# A helical minibinder against an SRPBCC family protein

An arginine stands out at the binding site of this SRPBCC family protein, placing a positive charge beside a patch of hydrophobic side chains. An 83-residue minibinder meets this surface with two helices. All structures and binding outcomes described here are computational predictions, and none comes from an assay.

Target sequence: MRDKKQVFQLPINKGRMGKQNMITLKDSVVINRPPEVVFSWFAHFEENCKAWHKDHVLARWVKGRNFEKGSVLYAEEYLGGKLEKLSFEITNCVPNELIEYKVLFPESIICSKGSFSIKPADGGSVFTATLSFRFGRVLSKLAGKRVEAIRVHMREEGENLKVLLEK

Starting binder: GEEEERQEEIELLRAVIKYDKKEPKANKKAYKETKAKYDAAVAAGADPDDIDKLYRGLDIYQDMIDEFKIEIVEYKAELAALQ

Co-folded model of the target and the binder:
Amino acid sequence: MRDKKQVFQLPINKGRMGKQNMITLKDSVVINRPPEVVFSWFAHFEENCKAWHKDHVLARWVKGRNFEKGSVLYAEEYLGGKLEKLSFEITNCVPNELIEYKVLFPESIICSKGSFSIKPADGGSVFTATLSFRFGRVLSKLAGKRVEAIRVHMREEGENLKVLLEK
Amino acid sequence: GEEEERQEEIELLRAVIKYDKKEPKANKKAYKETKAKYDAAVAAGADPDDIDKLYRGLDIYQDMIDEFKIEIVEYKAELAALQ
Repeated sequence: MRDKKQVFQLPINKGRMGKQNMITLKDSVVINRPPEVVFSWFAHFEENCKAWHKDHVLARWVKGRNFEKGSVLYAEEYLGGKLEKLSFEITNCVPNELIEYKVLFPESIICSKGSFSIKPADGGSVFTATLSFRFGRVLSKLAGKRVEAIRVHMREEGENLKVLLEK
Repeated sequence: GEEEERQEEIELLRAVIKYDKKEPKANKKAYKETKAKYDAAVAAGADPDDIDKLYRGLDIYQDMIDEFKIEIVEYKAELAALQ
């Protein structure tokens, strides 16, 4: 049996159609290293990105040279077996605490922004990644398995960073 | 009862169809604007990376337009079955 009625049952569909066409994927991991150690790993991101995840191909600053506001990072990675070419502009950076970015055209049509945050916790850190999609019924039908692949990818990124930094 | 539930489903389908008809218009406009930029960039011999970005944008807009068309057909069939 098809779940066509379940596809229509978004959390807000009873009150309003089309309101809140955005979802945010979020993943957290405990890293037993201080926030400064976690943040400093990103300072060498061009060199470190491939170690972060097996599907990462490259990352290069095409404007600026680090996670300062206004810098633009170009990256390539495989997602679900398909090579993705992505550009990100850094919109906020609070050292040892937060990196925020927006996704640039053309992927900004679907995926708008993300963040990495680091909070101290009992001598270590909680590292949290977010990725926000302009997303509604259409995207969940087109890309249901792809959204799950992204969620798995984000989980793997967090776990791999934990392993790298705790060695 | 059952008749109230059927009428509620009819109203939901009508609302979704109305929404899905509006979204393809906005995406078609964005596609047309992007296509004009793509054609101009190709004619000017622009940076291949910039041309690739425009091409990938066209692909994304086309996928969205196509999915809204599919949804409208499916929901109209469901609506007809309830009436």

Binder helix 1 lies against target Met17, Gly18 and Arg137, while helix 2 runs from target Pro106 to Lys141. Each design modifies the current lead, the best variant so far, and is compared with it. Residues belong to the binder unless marked as the target's.

## Acidic side chains on the two helices

The first design makes the substitution Glu71Leu in helix 2, where the glutamate rests against target Val138 and Lys141. Introducing it is predicted to lower binding sharply, and the starting binder remains the lead. The variant cannot be placed reliably on the target, so there are no contacts to explain the loss.

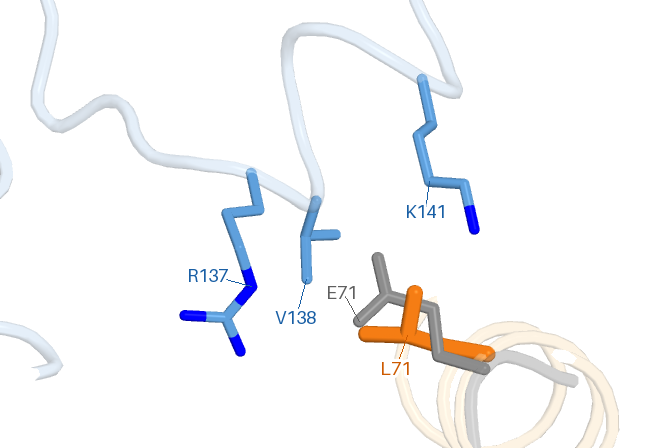
Glu71Leu laid onto the earlier pose, with the old side chain gray, the new one orange, and target Arg137, Val138 and Lys141 blue. The close-ups each come from a single predicted structure, whose polar contacts are dashed; the description keeps to bonds found in a majority of the models.

Glu9Lys reverses a charge on helix 1, at a position with no lasting target contact. The computed result is parity with the current lead, which stays. Lysine finds no steady partner either, probably explaining the indifference.

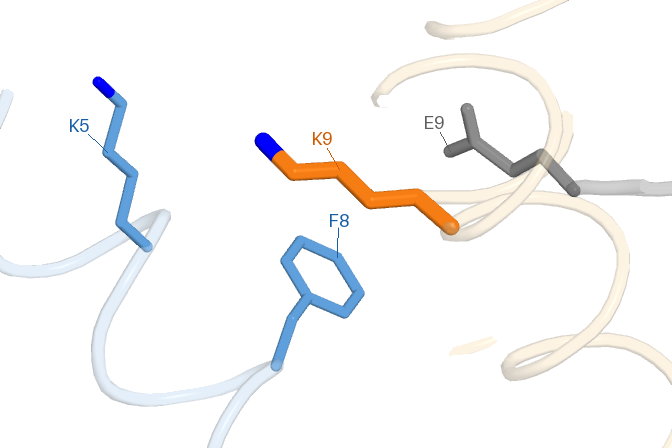
Glu9Lys with target Lys5 and Phe8.

The next design pairs Glu9Arg with Asp63Phe, replacing a helix 2 aspartate that only grazes target Leu142. Predicted binding is enhanced, and both substitutions carry forward. Arg9 has no stable contact, whereas Phe63 settles against target Ile110. Trading a charge for a ring beside hydrophobic surface is the plausible benefit, although neither substitution is tested alone.

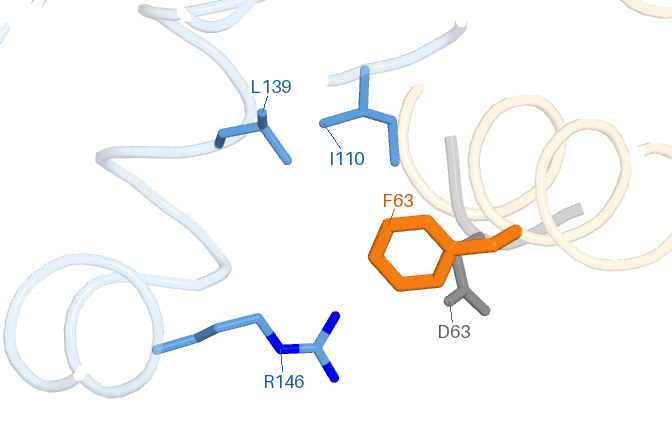
Asp63Phe with target Ile110, Leu139 and Arg146.

## Helix 2 at the target's proline and isoleucines

Ile60Val and Glu74Asp each remove one carbon. Ile60 covers target Pro106, Ile109 and Ile110, and Glu74 forms a salt bridge with target Lys141. The variant shows reduced binding in the model and is set aside. Val60 loses the proline and Asp74 loses the bridge, though Glu71 picks up target Leu142 and Tyr75 picks up target Lys141. Shorter reach at either position could be responsible.

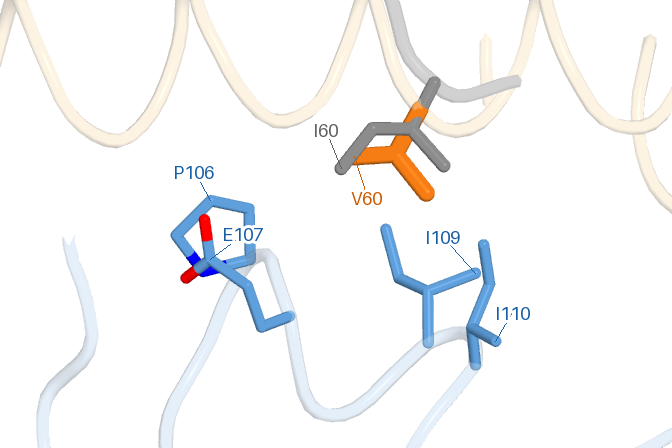
Ile60Val with target Pro106, Glu107, Ile109 and Ile110.

Arg56Leu with Ile60Gly changes the same isoleucine and its neighbour one turn away. Arg56 hydrogen-bonds to the backbone of target Lys85, leans on target Pro106 and forms a salt bridge with target Glu107. The pair is likely a major setback and is dropped. No dependable binding arrangement emerges. Leucine cannot make arginine's polar bonds, and glycine offers no side chain and tends to loosen helices, so both may contribute.

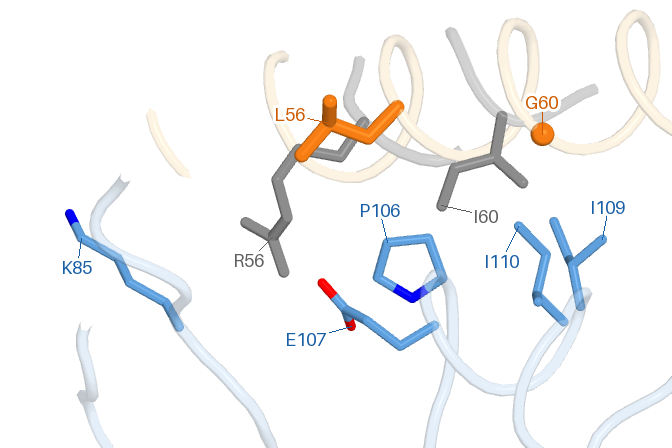
Arg56Leu and Ile60Gly with target Lys85, Pro106, Glu107, Ile109 and Ile110.

## The periphery of helix 1

Pro24Leu replaces a helix 1 residue that makes no consistent contact with the target. In this binder it improves predicted binding and joins the lead. Leu24 has no steady contact either, so the interface does not explain the gain. Removing proline may let the helix form more regularly.

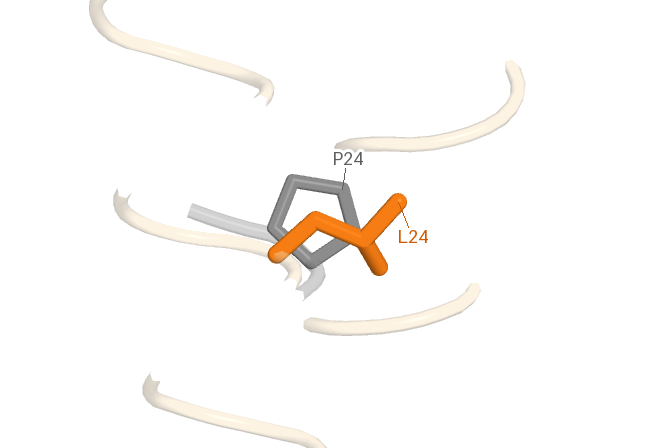
Pro24Leu, with no target residue near enough to be drawn.

## Helix 2 around target Phe135 and Val138

Phe63Gly and Phe68Met replace two rings. In the current lead, Phe63 touches target Ile110 and Leu139, and Phe68 touches target Phe135 and Val138. Introducing the pair is expected to lower binding, so both phenylalanines stay. Gly63 holds no contact, Met68 only brushes target Val138, and Tyr19, Glu23 and Ile60 each lose a contact. Reduced hydrophobic coverage is the likely cause, with each position's share unresolved.

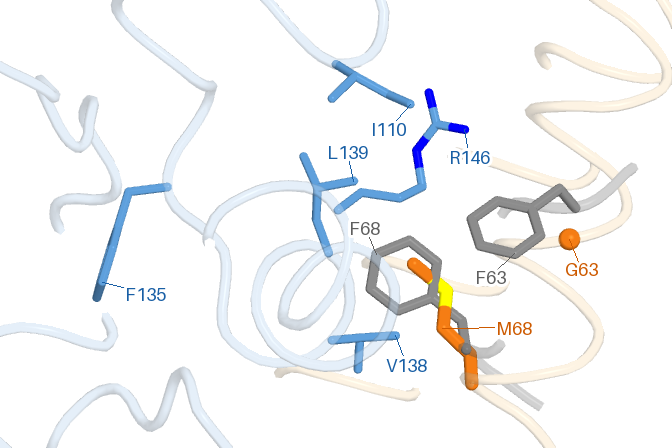
Phe63Gly and Phe68Met with target Ile110, Phe135, Val138, Leu139 and Arg146.

Another design combines Met64Leu with Glu71Leu. Met64 sits against target Ile110 and Phe135, while Glu71 now forms a salt bridge with target Arg137 and touches target Val138. The computed result is a gain over the current lead, and both are kept. Leu64 retains methionine's partners, and Leu71 lies across target Val138, Lys141 and Leu142. Elsewhere, Glu67 and Tyr75 gain contacts while Glu23, Ile60 and Phe63 lose some.

Glu71Leu alone fares badly in the starting binder, so its effect appears to depend on context. Leu64 or the previously adopted substitutions may seat the helix so that a nonpolar residue fits at 71.

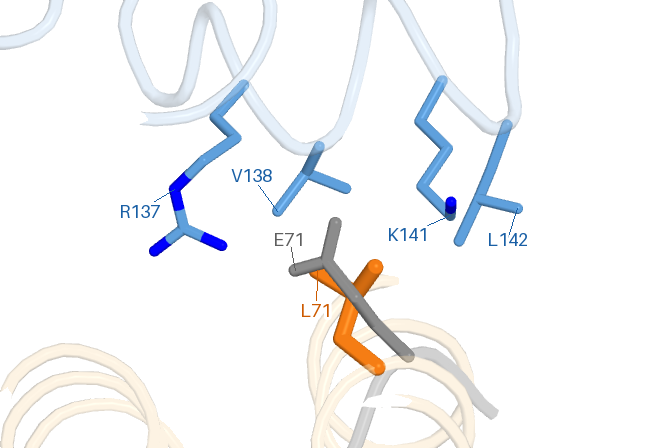
Glu71Leu with target Arg137, Val138, Lys141 and Leu142.

## The two ends of the interface

Tyr75Val shrinks a helix 2 side chain that touches target Ile12. No net effect on predicted binding follows, and the lead keeps tyrosine. Val75 merely skims target Arg137, suggesting that the ring's contact contributes little.

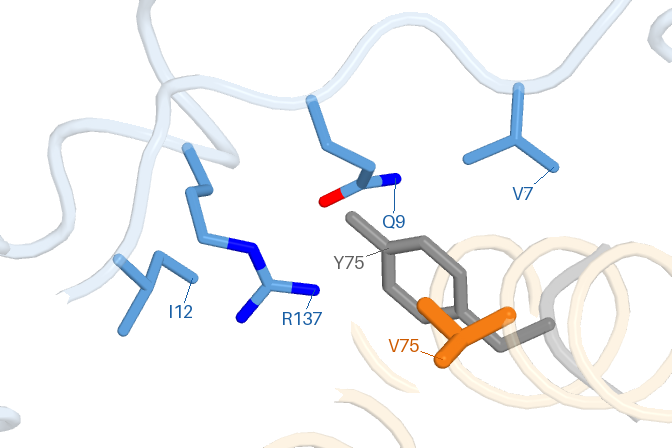
Tyr75Val with target Val7, Gln9, Ile12 and Arg137.

At the opposite end, Arg56Val and Ile60Phe replace the arginine engaging target Lys85, Pro106 and Glu107 and the isoleucine covering target Pro106, Ile109 and Ile110. The variant shows greatly reduced binding in the model and is discarded. It has no trustworthy placement on the target. Valine cannot supply the polar bonds, and phenylalanine may be too bulky, but the two effects cannot be separated.

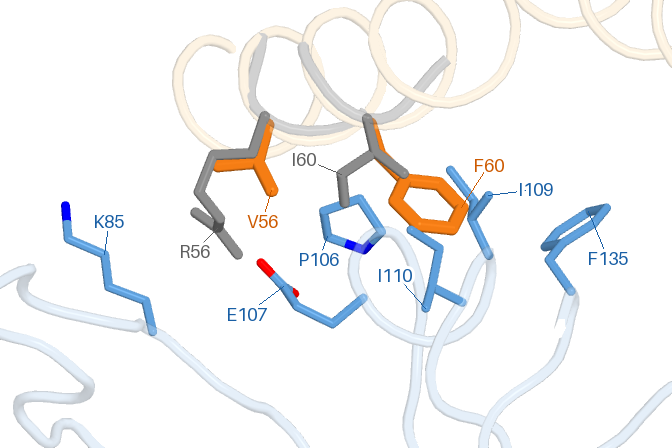
Arg56Val and Ile60Phe laid onto the earlier pose, with target Lys85, Pro106, Glu107, Ile109, Ile110 and Phe135.

## The flanks of the hydrophobic face

Leu12Glu and Lys53Ile alter one position on each helix. Leu12 contacts target Ile12 and Lys14, and Lys53 contacts target Pro106. The pair is likely a wash and is not adopted. Glu12 shifts to target Met17, which Tyr19 releases, and Ile53 shifts to target Phe105. These may be exchanges of similar value.

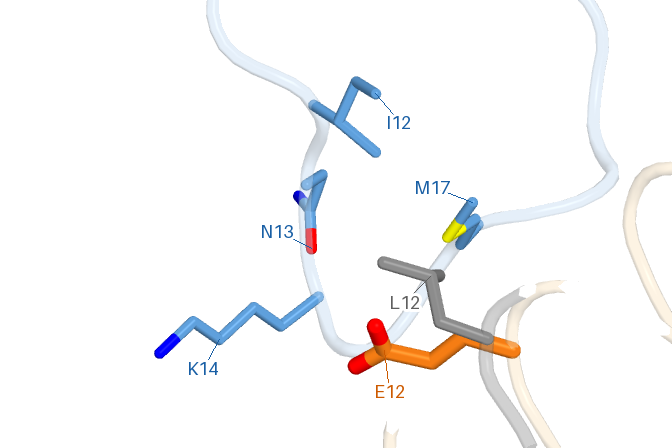
Leu12Glu with target Ile12, Asn13, Lys14 and Met17.

Asp20Ser and Glu67Gly remove two acids. Asp20, on helix 1, forms a salt bridge with target Arg137, and Glu67, on helix 2, lies over target Val138 and Leu142. Together they improve predicted binding and give the new lead. Ser20 has no steady partner, and Gly67 scarcely reaches the target. However, Val16 gains target Arg137, Phe63 regains target Leu139, and Tyr19 trades target Met17 for Lys19. Clearing a carboxylate from hydrophobic surface may let other residues settle closer, though neither substitution can be credited alone.

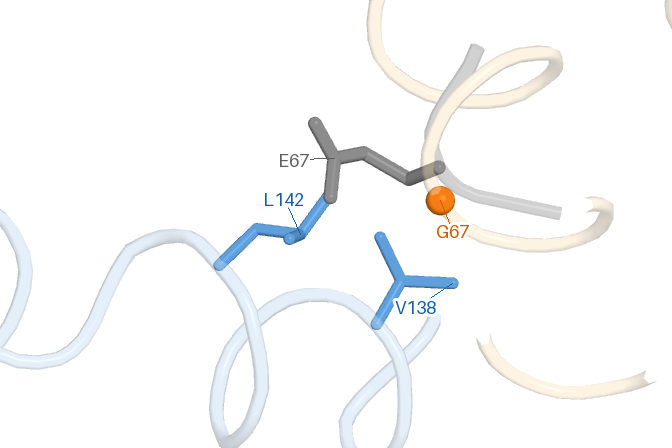
Glu67Gly with target Val138 and Leu142.

Gly57Ala comes paired with Glu74Asp. Gly57 lies at the edge of contact with target Phe105, Pro106 and Ile109, and Glu74 bridges to target Lys141. Introducing both is predicted to leave binding about the same, and the lead is unchanged. Ala57 meets target Phe105, and Asp74 keeps the salt bridge this time, so the shorter acid appears able to serve in some settings.

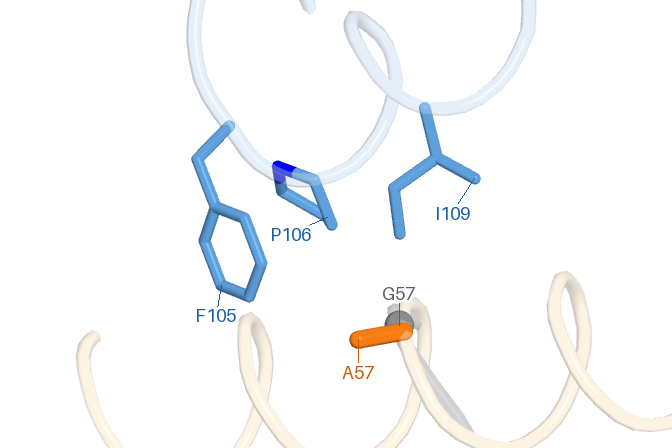
Gly57Ala with target Phe105, Pro106 and Ile109.

## Helix 2 from target Ile109 to Lys141

Tyr61Arg and Leu64Met change the middle of the helix, where Tyr61 rests on target Ile109 and Leu64 on target Ile110, Phe135 and Val138. The computed result is a large loss relative to the current lead, which stands. The binder shifts to a different pose. Arg61 bonds to the backbone of target Leu79 and pairs with target Glu84, but presses against the like-charged target Lys82. Met64 keeps only target Ile110. Because earlier leads accommodate methionine, suspicion falls mainly on the arginine, though it is not tested alone.

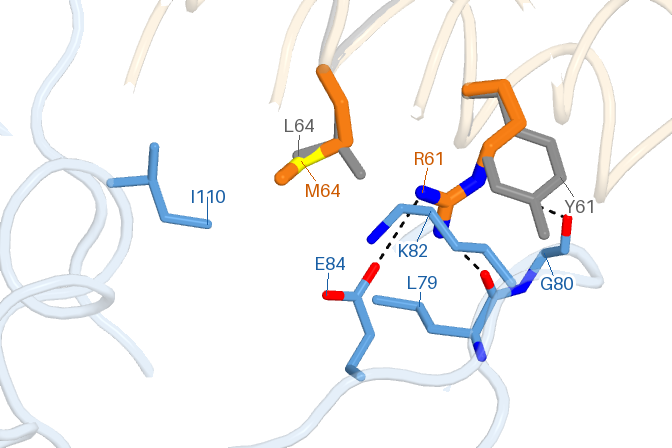
Tyr61Arg and Leu64Met, with the old binder laid onto the new pose beside target Leu79, Gly80, Lys82, Glu84 and Ile110.

Leu71Tyr and Glu74Tyr replace the leucine touching target Arg137, Val138 and Lys141 and the glutamate paired with that lysine. Severe impairment of predicted binding follows, and neither is kept. Tyr71 loses target Val138, as does Phe63, and Tyr74 only grazes the lysine. Helix 1 contacts also shift. The missing salt bridge and the bulk of two rings are both plausible causes.

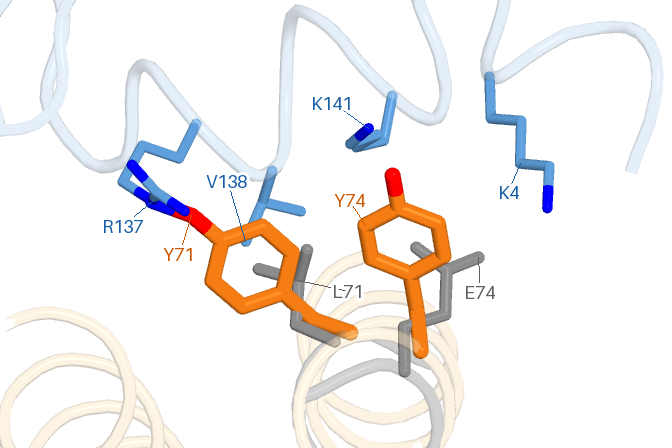
Leu71Tyr and Glu74Tyr with target Lys4, Arg137, Val138 and Lys141.

## The whole interface

The best design overall carries Glu9Arg, Asp20Ser, Pro24Leu, Asp63Phe, Met64Leu, Glu67Gly and Glu71Leu. Its predicted binding is far better than that of the starting binder, and its interface is modelled with confidence.

Final binder: GEEEERQERIELLRAVIKYSKKELKANKKAYKETKAKYDAAVAAGADPDDIDKLYRGLDIYQFLIDGFKILIVEYKAELAALQ

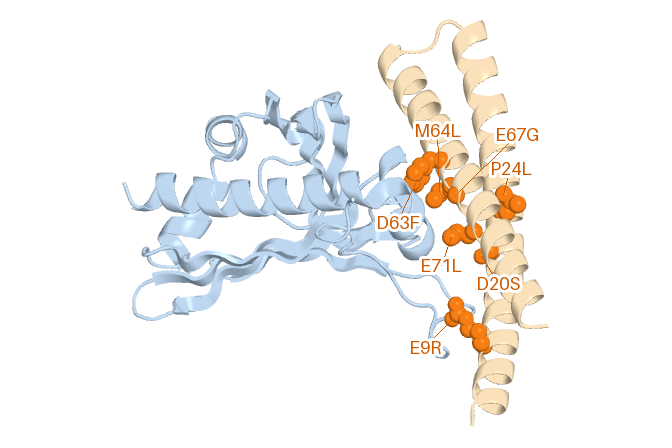
The final complex, with the target pale blue, the binder pale orange, and side chains that differ from the start as orange spheres.

The predictions favor a continuous hydrophobic face on helix 2. Ile60 and Tyr61 cover the area around target Ile109, while aromatic Phe63 and Phe68 and aliphatic Leu64 and Leu71 surround target Val138. Leucine at 71 is favored only in the later background that includes Leu64. Complementary charges border this face: Arg56 pairs with target Glu107, Asp52 with target Lys85, and an acid at 74 with target Lys141. On helix 1, Leu12, Ala15, Val16 and Tyr19 cover the target loop around Met17, and leucine is preferred to proline at 24.

Positions 9, 12, 53, 57 and 75 appear tolerant of the substitutions tried, and the salt bridges to target Arg137 seem dispensable when nonpolar packing surrounds it. The predictions disfavor replacing Arg56 and Ile60 together, stripping the rings from 63 and 68, combining arginine at 61 with methionine at 64, shortening both 60 and 74, and placing tyrosines at both 71 and 74.